The target was an OsmC-like protein from Actinomycetes: MTTLSPFGVTAGAGSLRPVAGVTLPHTWTTDGIVGHPASNGAQVLHLAVAVCVLDDTFREALELGIEVTGVAATADGTFDDGWRSTGIVYTLTVDSPAAADDIARLVARVDDVAEIPQALRAGTDVRRSTGD

The starting design was an 84-residue minibinder: SREERELAELKAQLRDIYTRYEYLLFTAVDDIRDDDQREMARLMQELLRAFARGASFAEIRRLLRAASDLLEQIERDVEAAARQ

Co-folded model of the target and the binder:
Amino acid sequence: MTTLSPFGVTAGAGSLRPVAGVTLPHTWTTDGIVGHPASNGAQVLHLAVAVCVLDDTFREALELGIEVTGVAATADGTFDDGWRSTGIVYTLTVDSPAAADDIARLVARVDDVAEIPQALRAGTDVRRSTGD
Amino acid sequence: SREERELAELKAQLRDIYTRYEYLLFTAVDDIRDDDQREMARLMQELLRAFARGASFAEIRRLLRAASDLLEQIERDVEAAARQ
């Protein structure tokens, strides 16, 4: 996965914030999180992953005492003939004055705790309400 | 040590502040003034840097007081909007 598919997305904040896209308010940066594209459910699914790992990077950086200037994340995936996801891959880039080993610890910690990836890994149940 | 306990306590105070603020940001963003959103984000960035760089406890306490005061104002604004 060296090039994003049409369903691949990017999200960024701080020094790595994209110039245009959907903007989300953000606890840790004044100009918010920008993500793109967001034109369909597959892209929005991938944005949920990218935004979650990005946001958690700021929280976990605080817990580890690591300074972060900006974060970017990508998420992409493929689908079978029935449009079922066959997997999602994300990347995480951290702009930071910290040492490479500290950044590696941060990225590994985020992968361990990030809630949306964990829900997808676990296969979180989705049901239609029965009150219809 | 006592210094380690003090640092852990200050970090816990920050965790309480950003947890409460994130809840409001996620559920009531339209009731938070844009200027207050920007100022809170600025304070959070300064606190993250202060902890990462080992700033003095006095500086961290000053930033925490500013963030706590702003959070309380934001909570009042959101509560007032809910009563309309």

The site on the target comprised a loop from Pro25 to Thr30, a helical stretch from Asp55 to Glu63, and the segment from Gly65 to Thr69. It offered nonpolar side chains, including Trp28, Phe58 and Leu62, alongside the acidic Glu63 and Glu67. The binder lay against it with two helices.

All structures and outcomes here were computed from predicted interfaces, not measured. Each mutant was made from the best design so far, the incumbent, and its substitutions were carried forward only if it outranked that design.

## Mutant 1: A41Y and L48M

Both substitutions lay in the binder's second helix, where Ala41 rested against target Thr29 and Thr30, and Leu48 against target Trp28 and Glu67. In the modelled complex, the mutant bound far less favorably than the incumbent. It could not be placed reliably on the target. The bulky tyrosine may have crowded the target loop, but its effect could not be separated from the methionine's.

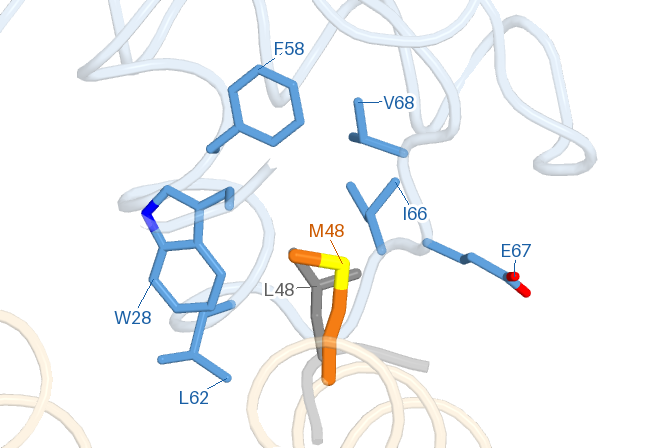
L48M is shown with the old side chain gray, the new one orange, and target residues, including Trp28, Phe58, Leu62 and Glu67, blue. These views use one predicted model apiece and draw its polar contacts as dashes; the text follows the consensus of the predictions, so the two can differ.

## Mutant 2: A41Q

A41Q changed only the alanine facing target Thr29 and Thr30. In predicted binding, the advantage went to the incumbent by a wide margin. Again no dependable arrangement of the complex emerged, suggesting that a long polar side chain fitted poorly where a methyl group had sat.

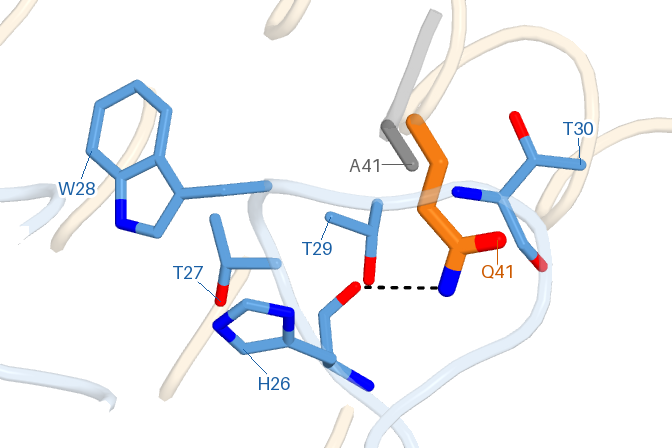
A41Q is shown beside target residues His26 to Thr30.

## Mutant 3: A41H and F51W

Histidine replaced the same alanine, while tryptophan replaced binder Phe51, which touched target Leu62. The prediction was for weaker binding. Trp51 kept that contact, but His41 lay against target Pro25, His26 and Thr27 and hydrogen-bonded to the His26 backbone. Binder Gln45 gained hydrogen bonds to target Thr30, whereas binder Tyr21, Val29 and Gln45 lost packing on the loop. The new bonds apparently did not repay the disturbance.

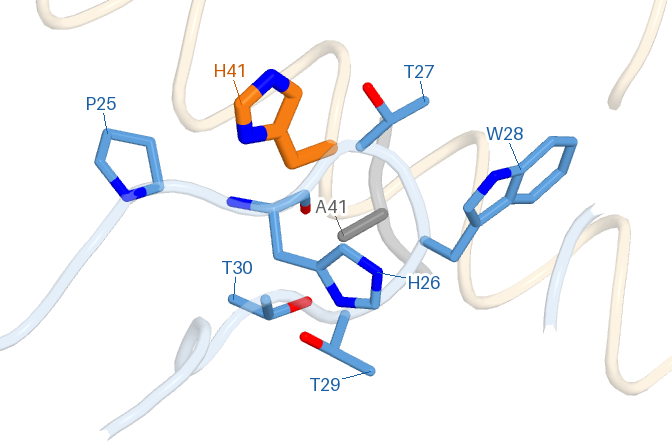
A41H is shown with target residues Pro25 to Thr30.

## Mutant 4: L25E

Leu25, in the binder's first helix, covered target Pro25 and His26. Changing it to glutamate decreased the predicted affinity. Glu25 hydrogen-bonded to target Thr27, but binder Glu22 lost its own bond to that residue, and binder Tyr21 and Val29 lost their loop contacts. A carboxylate was probably a poor replacement for hydrocarbon against the proline ring.

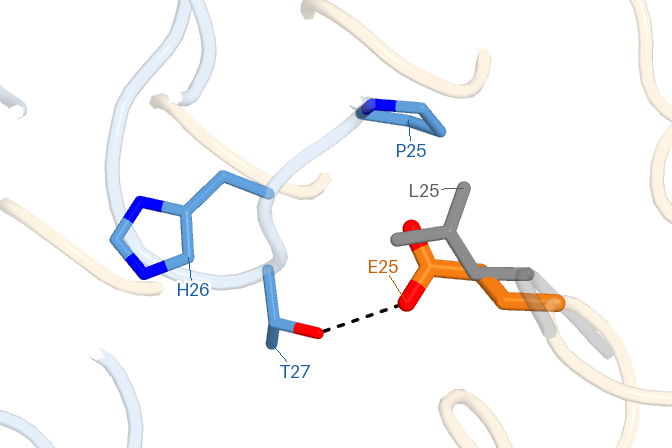
L25E is shown with target Pro25, His26 and Thr27.

## Mutant 5: K11E and R38K

Binder Lys11 donated a hydrogen bond to the backbone of target Glu63, while binder Arg38 only grazed target Thr30. Together the substitutions seemed to diminish the computed affinity. Lys38 remained peripheral, Glu11 made no lasting contact, and binder Phe51 left target Leu62. K11E was the likelier cause, since a carboxylate cannot donate that bond and would face an acidic neighbor.

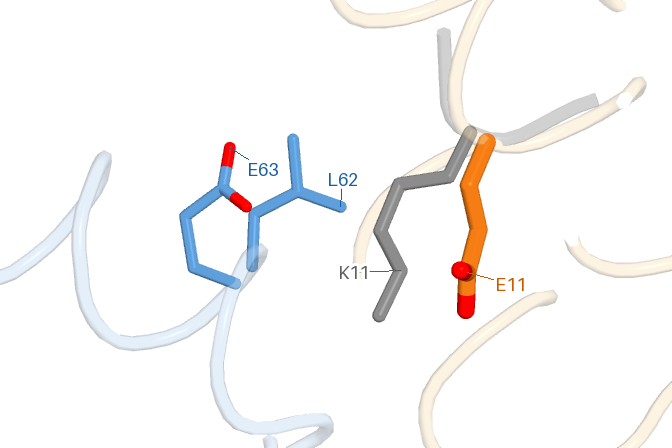
K11E is shown near target Leu62 and Glu63.

## Mutant 6: Y18K and M40F

Binder Tyr18 lay against target Trp28, Arg59 and Leu62 and hydrogen-bonded to Glu63; binder Met40 scarcely reached target Thr27. This mutant was modelled as binding less favorably than the incumbent. Phe40 stayed marginal, and Lys18 retained only the Trp28 contact. A slender lysine presumably could not replace a broad ring tipped with a hydroxyl.

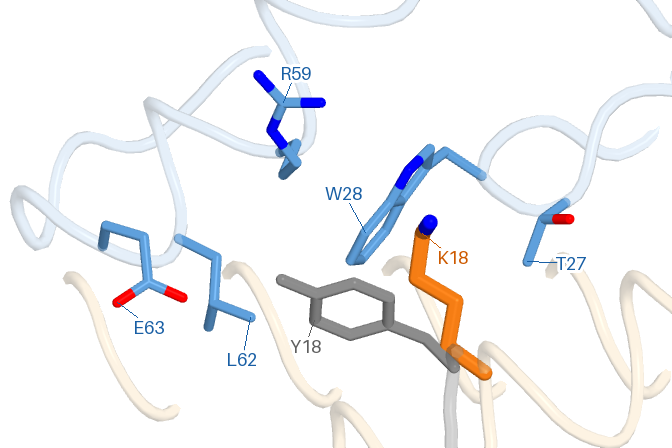
Y18K is shown among target Thr27, Trp28, Arg59, Leu62 and Glu63.

## Mutant 7: A41V

A41V added two methyl groups to the binder side chain beside target Thr29 and Thr30. The predicted advantage lay heavily with the incumbent. Val41 touched the same threonines, so the contacts did not explain the loss. Still, every mutant that enlarged Ala41 had fared worse, which suggested a tight space.

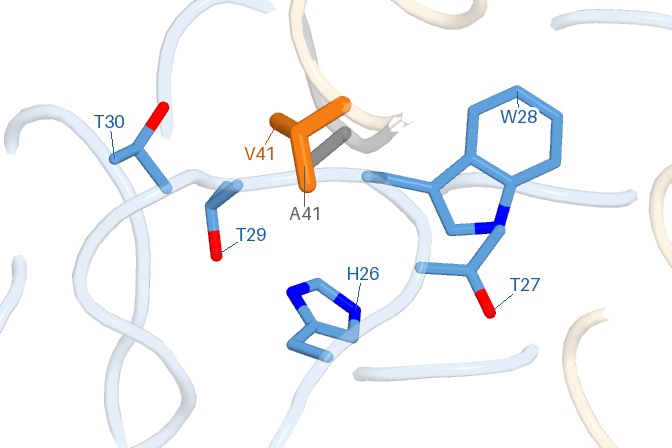
A41V is shown against target residues His26 to Thr30.

## Mutant 8: L14E and R53H

Binder Leu14 contacted target Leu62, and binder Arg53 formed a salt bridge with target Glu67. The computed verdict on the pair was unfavorable. Glu14 still touched Leu62, while His53 contacted and hydrogen-bonded to Glu67 without a salt bridge. Either the charge placed against a leucine or the lost ion pair could have been responsible.

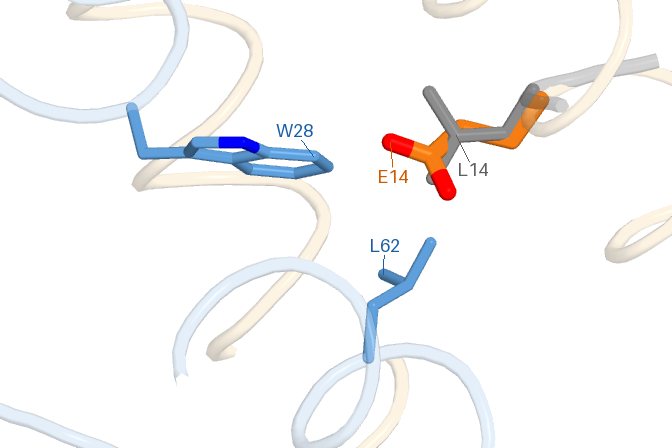
L14E is shown with target Trp28 and Leu62.

## Mutant 9: L14R

L14R put a positive charge at the same first-helix position, opposite target Leu62. The change lowered the binder's predicted affinity. Arg14 kept that contact and added a salt bridge to target Glu63, but binder Lys11 lost its hydrogen bond to the Glu63 backbone. The new interaction may simply have displaced a more useful one.

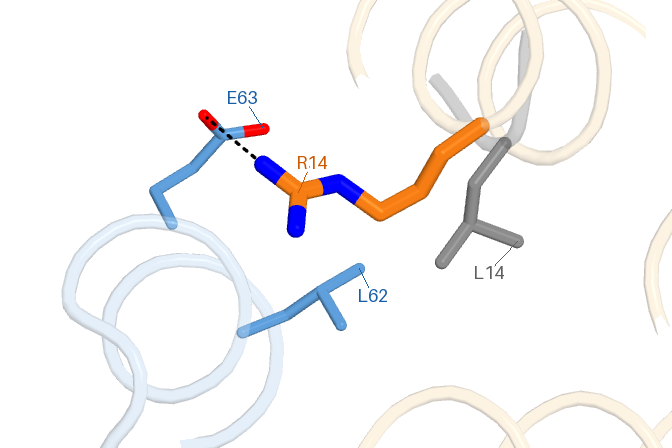
L14R is shown with target Leu62 and Glu63.

## Mutant 10: L14I

L14I exchanged the leucine facing target Leu62 for its isomer. It appeared to enhance the predicted affinity, and the mutant became the incumbent. Ile14 still met Leu62, although binder Tyr18, Gln45 and Arg49 lost packing against target Leu62, Trp28 and Glu67, respectively. The contacts therefore did not account for the gain; isoleucine may have offered a better shape while remaining nonpolar.

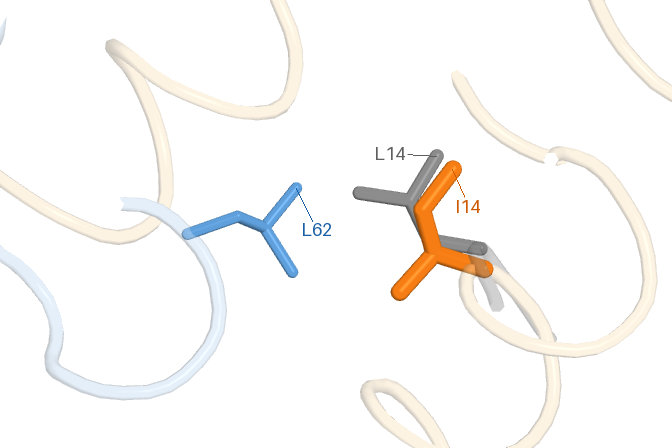
L14I is shown beside target Leu62.

## Mutant 11: M44I and R49Y

In the new incumbent, Met44 lay across target Thr27 and Trp28, and Arg49 brushed target Glu67. In simulation, the double mutant bound far less favorably. Its position on the target was too uncertain to assign contacts. Branched isoleucine may have lacked methionine's flexible reach, although the tyrosine could also have been at fault.

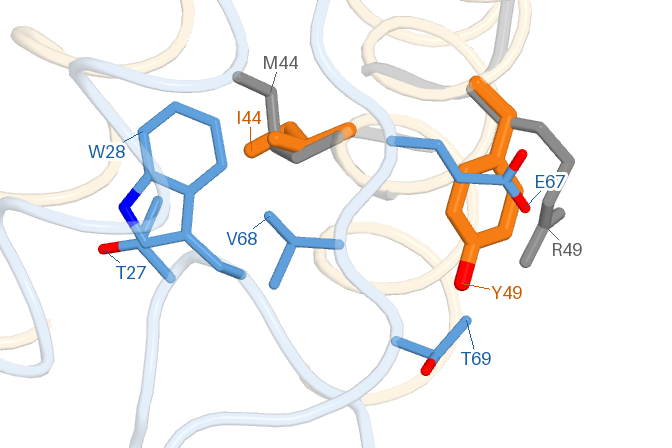
M44I and R49Y are shown with target Thr27, Trp28, Glu67, Val68 and Thr69.

## Mutant 12: Q45H and L48I

Binder Gln45 by now only skimmed target Trp28 and Val68, while binder Leu48 touched target Trp28, Phe58, Leu62 and Glu67. The advantage in predicted binding went to the mutant, and both substitutions joined L14I in the incumbent. His45 hydrogen-bonded to the Val68 backbone. Ile48 kept the three nonpolar partners and left Glu67, against which binder Arg49 packed again. The new bond, the better matching of polarity, or both may have helped.

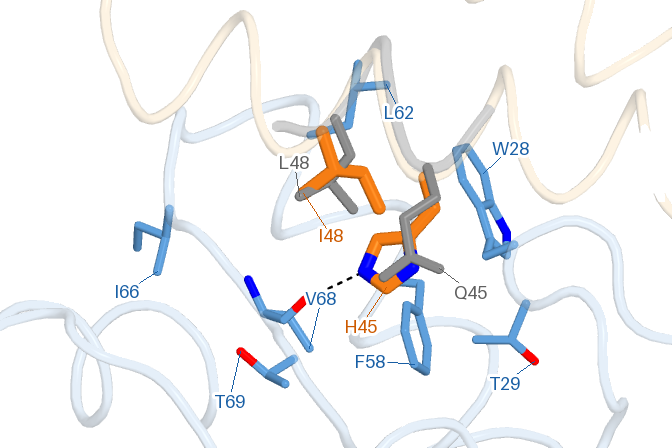
Q45H and L48I are shown with target residues including Trp28, Phe58, Leu62 and Val68.

## Mutant 13: E46A

E46A removed a second-helix charge that had no persistent contact with the target. The prediction was essentially a tie, so the incumbent stood. Ala46 found no partner either, consistent with a position outside the interface.

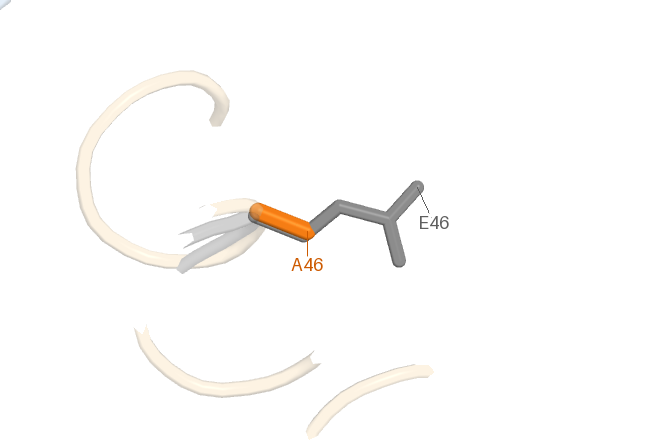
E46A is shown with no target residue near enough to draw.

## Mutant 14: V29M and R49N

Val29, in a binder loop, touched target Pro25, and binder Arg49 lay along target Glu67. Replacing both decreased the expected affinity. Both contacts survived, Asn49 hydrogen-bonded to the backbone of target Val68, and binder Tyr18 and His45 gained packing. These additions left the loss unexplained, though removing a positive charge near Glu67 may have contributed.

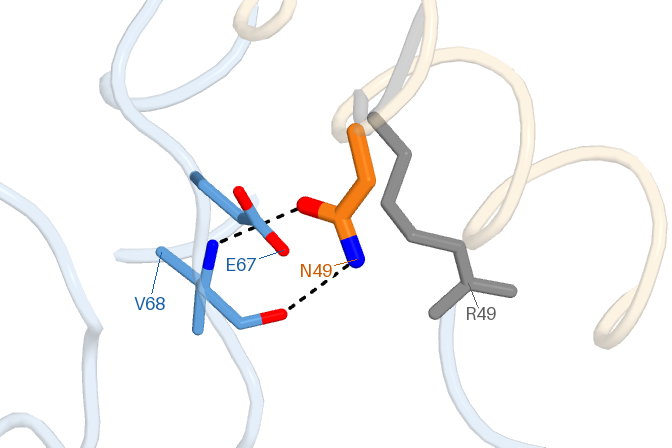
R49N is shown with target Glu67 and Val68.

## Mutant 15: Y18Q and M44Q

Binder Tyr18 engaged target Trp28, Arg59 and Glu63, and binder Met44 covered target Thr27 and Trp28. The two glutamines seemed to diminish the modelled affinity greatly. Gln18 hardly reached the target, and Gln44 traded packing for a hydrogen bond to the Thr27 backbone. Binder Glu22 and Leu25 also lost loop contacts. Stripping two large side chains from around Trp28 was a plausible cause.

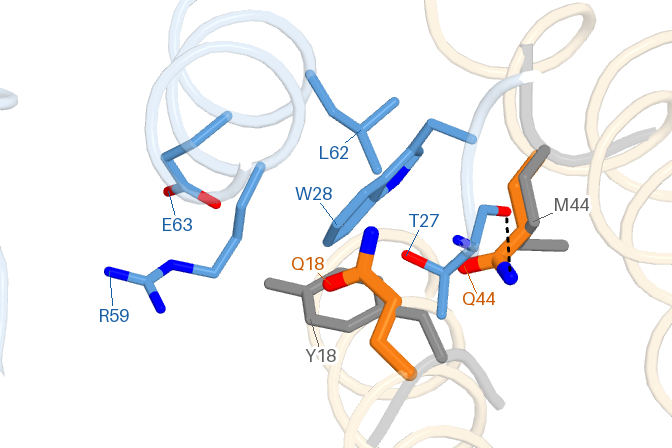
Y18Q and M44Q are shown with target Thr27, Trp28, Arg59, Leu62 and Glu63.

## Mutant 16: F51I and G54R

Binder Phe51 rested on target Leu62, whereas Gly54, in the loop after the binder's second helix, had no regular partner. The mutant was predicted to bind more favorably than the incumbent and replaced it. Ile51 kept the Leu62 contact and Arg54 formed nothing stable, so the contacts gave no explanation. A better fit at position 51 or long-range attraction between Arg54 and the acidic site was possible.

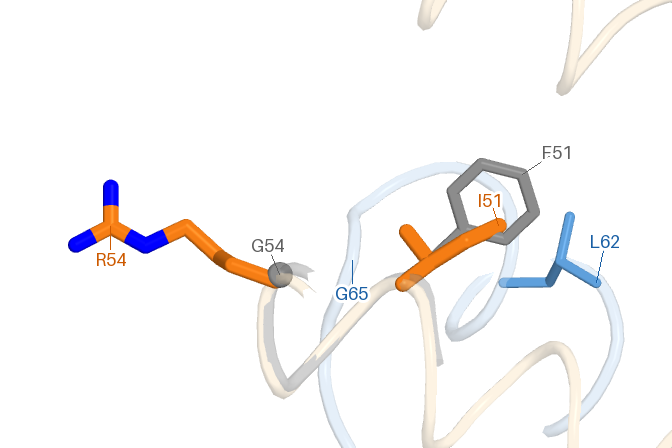
F51I and G54R are shown with target Leu62 and Gly65.

## The resulting design

The best design carried L14I, Q45H, L48I, F51I and G54R, and was predicted to bind far better than the starting one: SREERELAELKAQIRDIYTRYEYLLFTAVDDIRDDDQREMARLMHELIRAIARRASFAEIRRLLRAASDLLEQIERDVEAAARQ

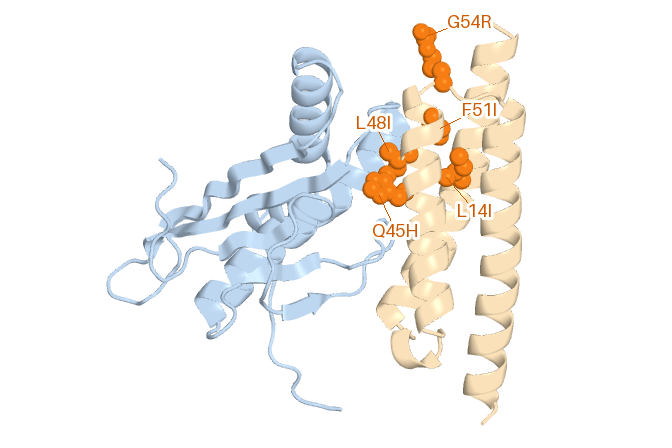
The whole complex is shown with the target pale blue, the binder pale orange and the substituted side chains as orange spheres.

The predictions favored a nonpolar center around target Trp28, Phe58 and Leu62, supplied by binder Tyr18, Met44 and isoleucines at 14, 48 and 51, although only Ile14 was tested alone. Against the target loop, they favored a small alanine at binder position 41 and a nonpolar leucine at 25. At the edges, the preferred binder offered hydrogen bonds to the target backbone from Lys11 and His45, and salt bridges from Arg15 to target Glu63 and from Arg49 and Arg53 to target Glu67.

The predictions argued against enlarging binder Ala41, placing a charge at 14 or putting an acid at 25. Less directly, paired substitutions cautioned against replacing Tyr18 or Met44, or giving up the positive charges at 11, 49 and 53. An added hydrogen bond or salt bridge was no assurance of a predicted gain, especially when existing contacts were lost with it.